Mutating a minibinder against a bacterial isochorismatase-like protein

The target is a bacterial isochorismatase-like domain-containing protein. Its site is built from helices and loops that mix nonpolar side chains with charged groups and accessible backbone.

Target sequence: MWNNIKIENLLYLVIDMQDKFYPLIPSNVLKQARKNVLTTIQMFGDLKIPMIGTEHYVKGLGHTDNEICKIWKGDAFTDKVTFSCFKNLDFKDNLKKYGRKIVVVSGLETHICVLQTVIDLLSDNYHVIVLKDACVSSTKLKWENGLALMEKAGAYVMSTETLLFYLLQRVDRSEFKTLVKLLKDAQNF

Starting minibinder, 66 residues: VEDPFDEIYRLIKRNDIAGIREFLRREGERFPQAAFLALIALSKLEAQRAAGSAESEDEAYLRALQ

Co-folded model of the target and the binder:
């Protein structure tokens, strides 16, 4: 799979990053994961990697995080009541339209909607990269369990930084300056 | 009558374990989606209490994420 991890093969999926869910996650953990999602959206937008996203039960949980929406380059988020995004027919059709074979996944909760989506993607012959530091659950234990199950199922589990540097490959791309700026801003100077 | 999602959201923000349990008992069958949020919140709060403090549990989680 590593030989196929290239910009032209990737699609980014952001799962259920809704403001009303945020109090269910420890605030320091959420803050870090949210920064990683925003960094990935900015970088993938610059690299022209397509992005799609979901919202779980908008009637009760409302819409996606406003800071994500401000920089979002994808279509409207798909409202779902299924835990797996792949069980929603509109989502499945939207995913297939892009023709990308590798899905990079961020969102919440790691052990529920993320896990079930990843399992369904793998079963439908997608390759999956899970950004461990851009996925969260309400507890560390649930987060670890979700990651371990996805890795055992065949997903590649890695940090956001690992994937971004792997895609850039060289320091003399214009996108490298953007990544350094985003990583510097996250260091609380 | 307060919207059950607004009620559970307020209880979660206050870390009101007893209030969340009472919400589950009173409204859980009528509003299973809000009950789901209540259960998630209890899971987080009980993990923090078992670790001895919210700060200790949350810092260990952050370190593992980083």
């Amino acid at each position: 799979m590593w030989n196929n991890i290239k910009i032209e093969n990737l699609l980014y999926l952001v799962i259920d990053m809704q403001d009303k869910f945020y109090p269910l996650i420890p605030s320091n953990v959420l803050k870090q994961a949210r920064k990683n999602v925003l960094t990935t959206i900015q970088m993938f937008g610059d690299l022209k990697i397509p992005m799609i996203g979901t919202e779980h039960y908008v009637k009760g949980l409302g819409h996606t995080d406003n800071e994500i929406c401000k920089i979002w380059k994808g279509d409207a988020f798909t409202d779902k009541v299924t835990f797996s995004c792949f069980k929603n027919l509109d989502f499945k059709d939207n995913l297939k339209k892009y023709g990308r074979k590798i899905v990079v996944v961020s969102g919440l909760e790691t052990h529920i909607c993320v896990l079930q989506t990843v399992i369904d993607l793998l079963s439908d012959n997608y390759h999956v990269i899970v950004l461990k530091d851009a996925c969260v659950s309400s507890t560390k234990l649930k987060w670890e369990n979700g990651l371990a199950l996805m890795e055992k199922a065949g997903a590649y589990v890695m940090s956001t930084e690992t994937l971004l540097f792997y895609l850039l490959q060289r320091v003399d791309r214009s996108e490298f300056k953007t990544l350094v700026k985003l990583l510097k801003d996250a260091q609380n100077f | 009558v307060e919207d059950p999602f607004d009620e559970i959201y307020r209880l979660i923000k206050r870390n009101d374990i007893a209030g969340i349990r009472e919400f589950l008992r009173r409204e859980g069958e009528r509003f299973p989606q809000a009950a789901f949020l209540a259960l998630i919140a209890l899971s987080k709060l009980e993990a923090q209490r078992a670790a001895g403090s919210a700060e200790s549990e949350d810092e260990a989680y952050l370190r593992a994420l980083q």

Nothing here is measured: every structure and every outcome is computed.

Design 1 is L65M. Binder Leu65, in helix 4, rests against target Val29, Gln32, Asp133 and Trp143. Under L65M, the predicted affinity stays about the same. Methionine keeps those neighbors, and binder Ala60 gains contact with target Lys140. The two nonpolar side chains probably fill the space similarly. The starting design remains the running best.

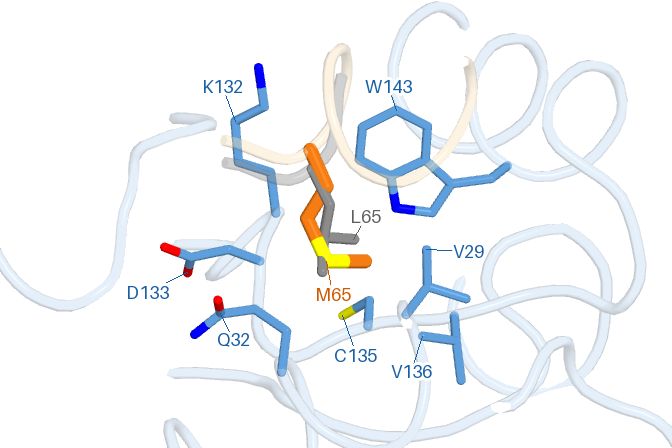
L65M near target Val29, Gln32, Asp133 and Trp143, with the old side chain gray, the new one orange and target residues blue. Throughout, dashed lines are the polar contacts of just the one model drawn; the text goes by what most predictions agree on, which may be fewer bonds.

Design 2 is Q33N. Binder Gln33, in helix 3, lies against target Tyr57. Flag on Q33N: little predicted change in affinity. The shorter amide still reaches the tyrosine, which may explain the tie, while binder Lys13 loses contact with target Pro23. The running best is unchanged.

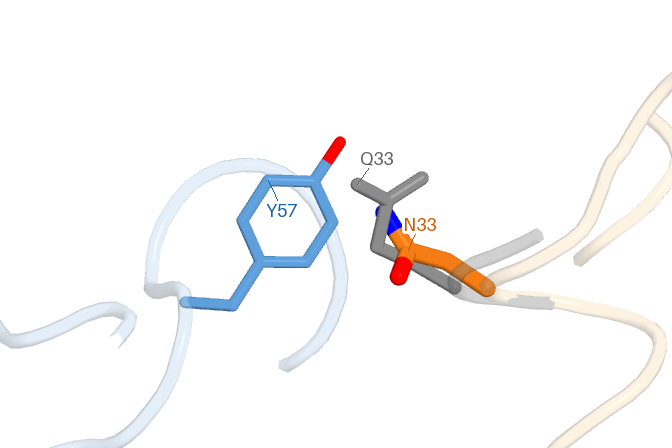
Q33N beside target Tyr57.

Design 3 is Y9W/K44F. Binder Tyr9, in helix 1, touches target Lys20 and Pro23. Binder Lys44, in helix 3, hydrogen-bonds to the target's Pro23 backbone and lies along Leu24, Ile25, Pro26 and Ser138. Y9W/K44F is expected to lower affinity for the target and is dropped. No reliable bound arrangement emerges. Phenylalanine cannot supply lysine's hydrogen bond, but the bulkier tryptophan could also be responsible.

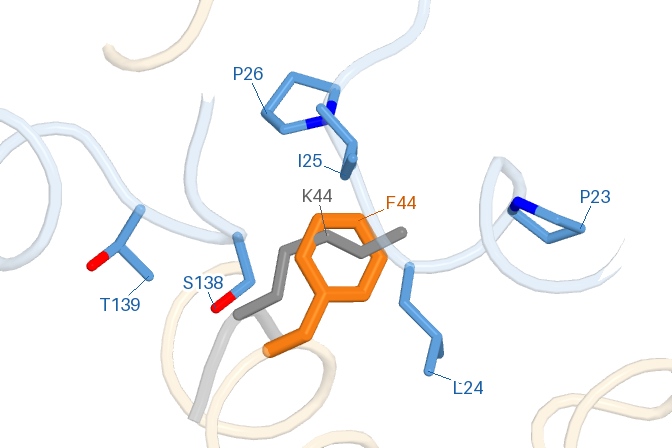
K44F near target Pro23, Leu24, Ile25 and Pro26.

Design 4 is I12R/Y61D. Binder Ile12, in helix 1, meets target Pro23 and Leu24. Binder Tyr61, in helix 4, sits among target Pro26, Val29, Thr139, Lys140 and Trp143 and hydrogen-bonds to the Ser137 backbone. Summary for I12R/Y61D: predicted binding goes sharply downward. The binder cannot be placed with confidence, and the pair is discarded. Aspartate plausibly leaves a gap and buries a charge where the ring sat, though arginine may contribute.

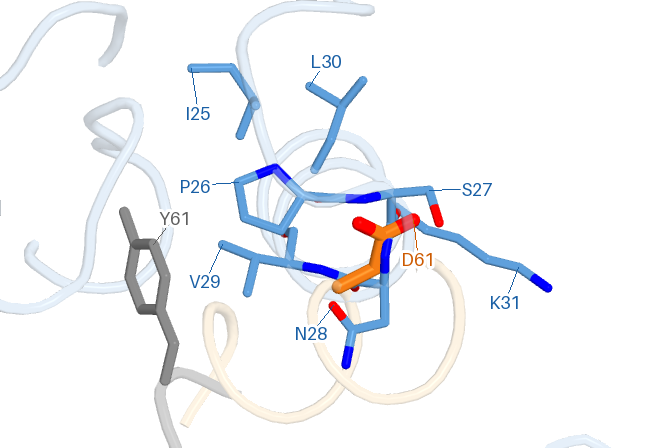
Y61D laid onto the earlier design's pose, near target Pro26, Asn28 and Val29.

Design 5 is E57Y. Binder Glu57, in helix 4, only grazes target Lys140. Logged against the running best, E57Y is predicted to bind better. The tyrosine leans on target Thr139 and hydrogen-bonds to the Lys140 backbone, so the gain likely comes from putting a nearly idle position to work. E57Y is carried forward.

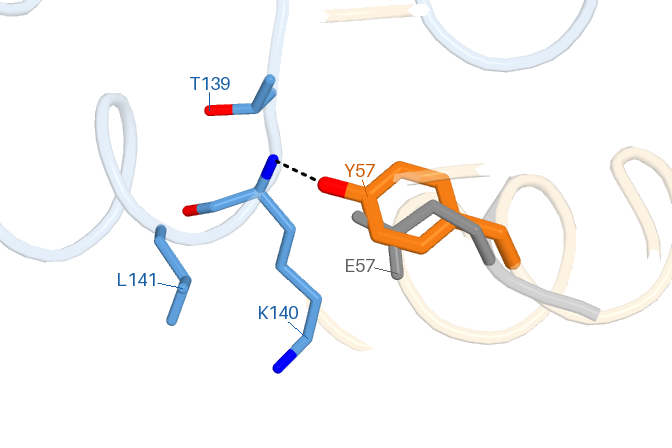
E57Y beside target Thr139, Lys140 and Leu141.

Design 6 is A47Q/E59L. Binder Ala47, in helix 3, and Glu59, in helix 4, brush target Thr139 and Asn28, respectively. Modeling suggests that, upon A47Q/E59L, the binder loses affinity. Binder Gln47 settles against target Thr139, while binder Leu59 stays peripheral. Binder Leu65 gains target Ala33, and binder Lys44 loses target Ile25. These shifts do not clearly explain the loss. Neither mutation is kept.

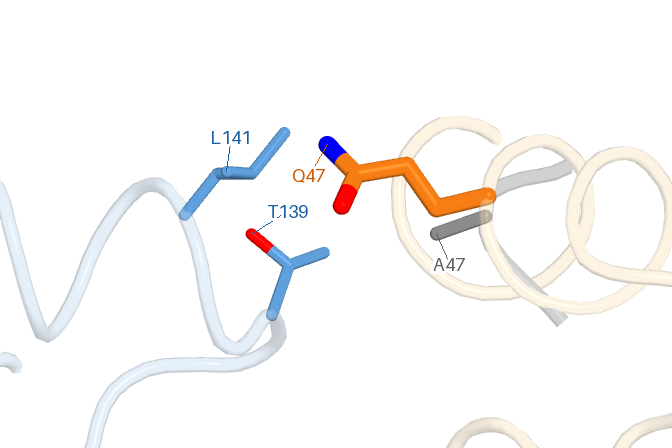
A47Q near target Thr139 and Leu141.

Design 7 is Q48L. Binder Gln48, in helix 3, has only glancing contact with target Pro26. Under Q48L, the computed affinity hardly moves. Leucine finds no lasting partner, suggesting that this position contributes little. Binder Asp58 adds hydrogen bonds to the backbone of target Ser27 and Asn28, while binder Ile12 loses target Pro23. The running best stands.

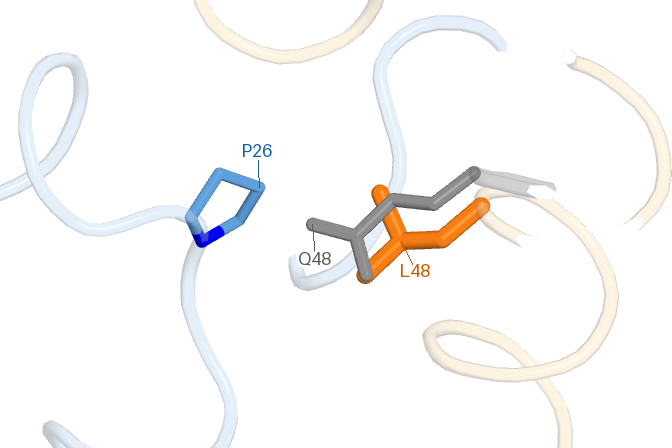
Q48L near target Pro26.

Design 8 is Q33N/L65M. Binder Gln33 touches target Tyr57, and binder Leu65 touches target Val29, Gln32, Asp133 and Trp143. Flag on Q33N/L65M: a predicted affinity gain. Both residues keep their partners, so the contacts offer no explanation. Each mutation was neutral alone, before E57Y, so the gain may depend on their pairing or on that new background. Both join the running best.

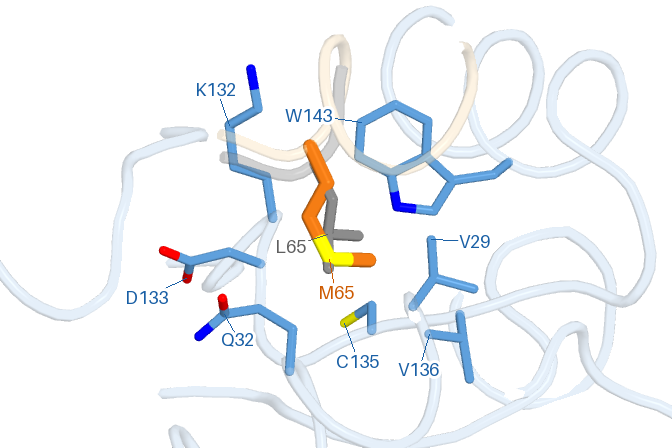
L65M among target Val29, Gln32, Asp133 and Trp143.

Design 9 is K44Y/A60F. Binder Lys44 holds its hydrogen bond to the target's Pro23 backbone, and binder Ala60, in helix 4, skims target Lys140. K44Y/A60F is expected to lower affinity greatly and is dropped. The complex has no dependable geometry. As in design 3, a rigid ring may substitute poorly for a flexible lysine, although added bulk at position 60 is another candidate.

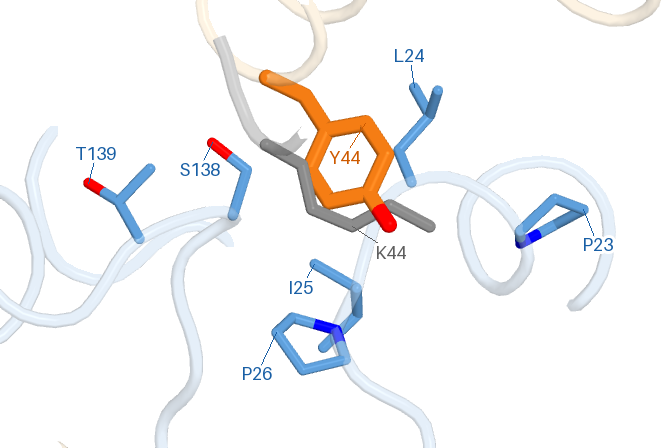
K44Y near target Pro23, Leu24, Pro26 and Ser138.

Design 10 is F36L/M65V. Binder Phe36, in helix 3, presses against target Phe83 and Ile112, while binder Met65 meets target Val29, Gln32, Asp133 and Trp143. Summary for F36L/M65V: modelled binding falls steeply. The binder's placement is uncertain, and the pair is set aside. Both side chains shrink, which may loosen two separate patches at once.

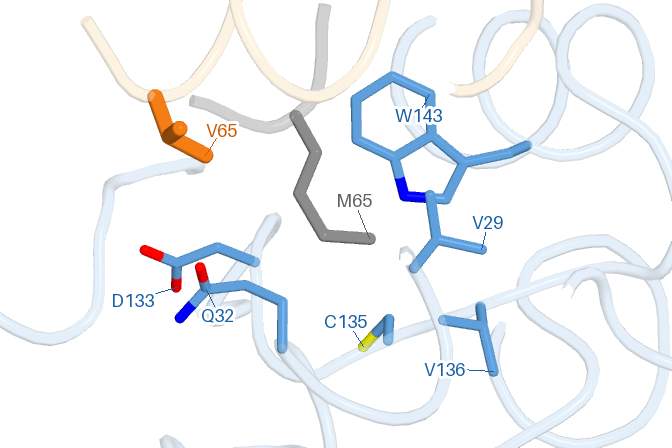
M65V laid onto the earlier design's pose, near target Val29, Gln32 and Trp143.

Design 11 is K44E/Q66N. Binder Lys44 hydrogen-bonds to the target's Pro23 backbone, and the binder's terminal Gln66 to target Gln32. Logged against the running best, K44E/Q66N is predicted to bind far worse. There is no trustworthy pose to inspect. Glutamate reverses the charge and cannot donate to a backbone carbonyl, while asparagine may fall short of target Gln32. Either could matter, and neither is kept.

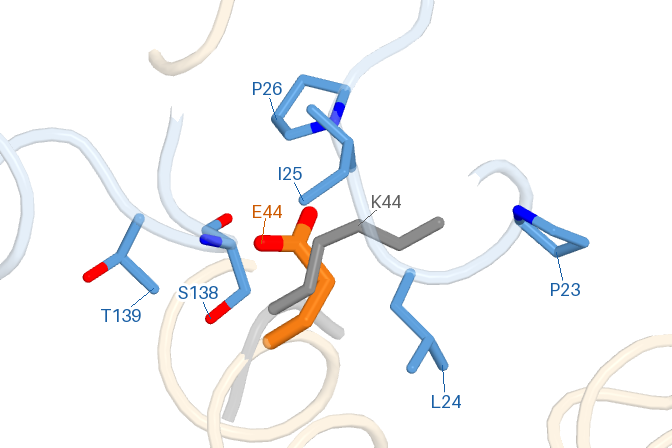
K44E near target Pro23, Leu24, Ile25 and Pro26.

Design 12 is Y57N/M65Q. Binder Tyr57 engages target Thr139 and the Lys140 backbone, and binder Met65 lies among target Val29, Gln32, Asp133 and Trp143. Modeling suggests a large loss of affinity upon Y57N/M65Q. Asparagine gives up both tyrosine contacts and merely grazes target Pro26, while glutamine loses target Asp133. New contacts from binder Ala47 and Asp58 apparently fail to compensate. Losing the tyrosine probably matters, given design 5, and polarity at position 65 may add to the cost. The pair is discarded.

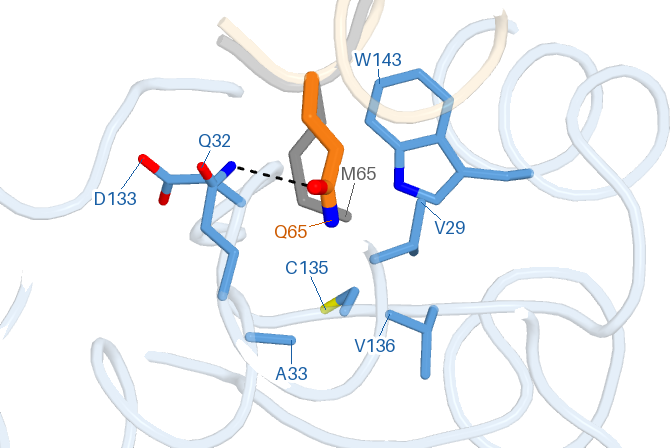
M65Q near target Val29, Gln32, Asp133 and Trp143.

Design 13 is I12N/I40M. Binder Ile12 touches target Pro23 and Leu24, and binder Ile40, in helix 3, touches target Leu24 in the running best. Under I12N/I40M, predicted affinity moves upward. Asparagine hydrogen-bonds to the target's Pro23 backbone, and methionine reaches target Phe21, Leu24 and Glu109, although binder Phe36 loses target Phe83. The new bond, the broader packing or both could account for the gain. Both mutations are carried forward.

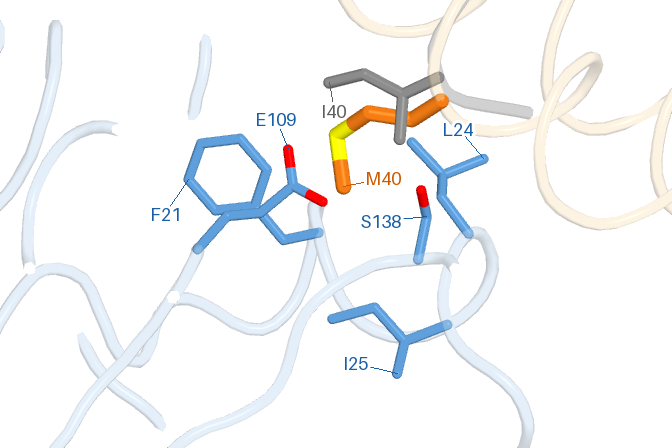
I40M among target Phe21, Leu24 and Glu109.

Design 14 is M65I/Q66M. Binder Met65 contacts target Val29, Gln32, Asp133 and Trp143, and binder Gln66 hydrogen-bonds to that same Gln32. Flag on M65I/Q66M: a predicted affinity loss. Isoleucine no longer reaches target Gln32, and the new methionine touches it without a hydrogen bond. A looser hold on this residue is a plausible cause. The running best is unchanged.

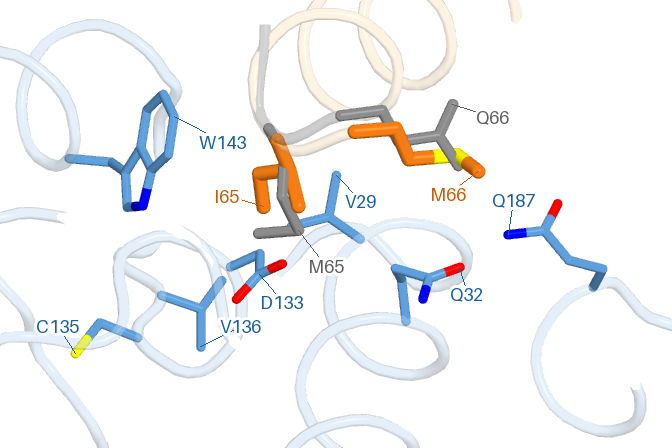
M65I/Q66M near target Val29, Gln32, Asp133 and Trp143.

Design 15 is A60E. Binder Ala60 just reaches target Lys140. A60E is expected to leave affinity essentially intact. Glutamate lies against the lysine, but solvent exposure may blunt any attraction between their charges. The mutation is not kept.

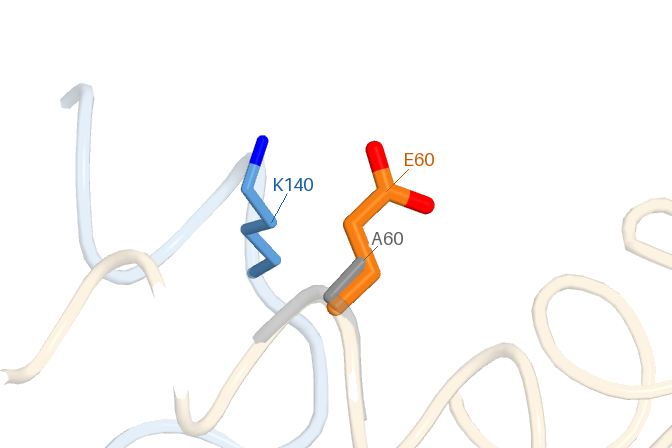
A60E beside target Lys140.

The overall best is design 13, carrying I12N/Q33N/I40M/E57Y/L65M. It is predicted to bind far better than the start, and its interface is modelled with confidence.

Final sequence: VEDPFDEIYRLNKRNDIAGIREFLRREGERFPNAAFLALMALSKLEAQRAAGSAESYDEAYLRAMQ

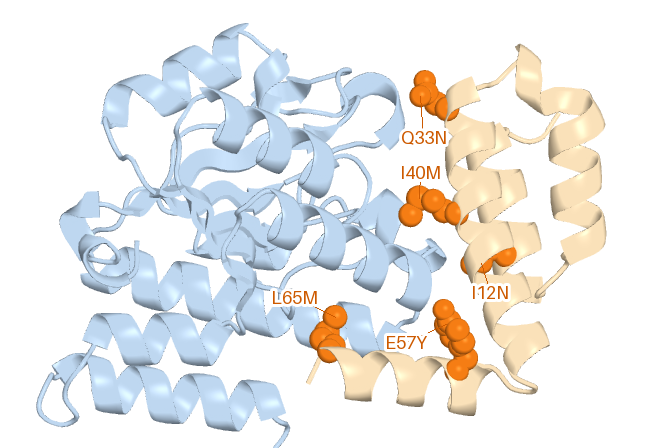
The final complex, with the target pale blue, the binder pale orange and side chains that differ from the start as orange spheres.

For this target, the predictions favor a binder whose helix 4 presents two tyrosines: Tyr57 at target Thr139 and the Lys140 backbone, and Tyr61 between target Pro26, Val29 and Trp143. Binder Leu62, Ala64 and a flexible, nonpolar Met65 extend that surface, and binder Gln66 supplies a hydrogen bond to target Gln32. On helix 3, they favor nonpolar Phe36, Leu37 and Met40 facing the patch around target Phe21, Leu24 and Ile112, with a small amide at binder position 33 beside target Tyr57. Binder Asn12 and Lys44 provide hydrogen-bond donors for the target's Pro23 backbone.

The predictions disfavor designs that replace binder Lys44 with an aromatic or acidic residue, trade either helix 4 tyrosine for a small polar one, or put a beta-branched or polar residue at position 65. Those cautions all come from paired mutations, and only E57Y shows a gain on its own. The changes tried at peripheral binder positions 47, 48, 59 and 60 bring no predicted benefit.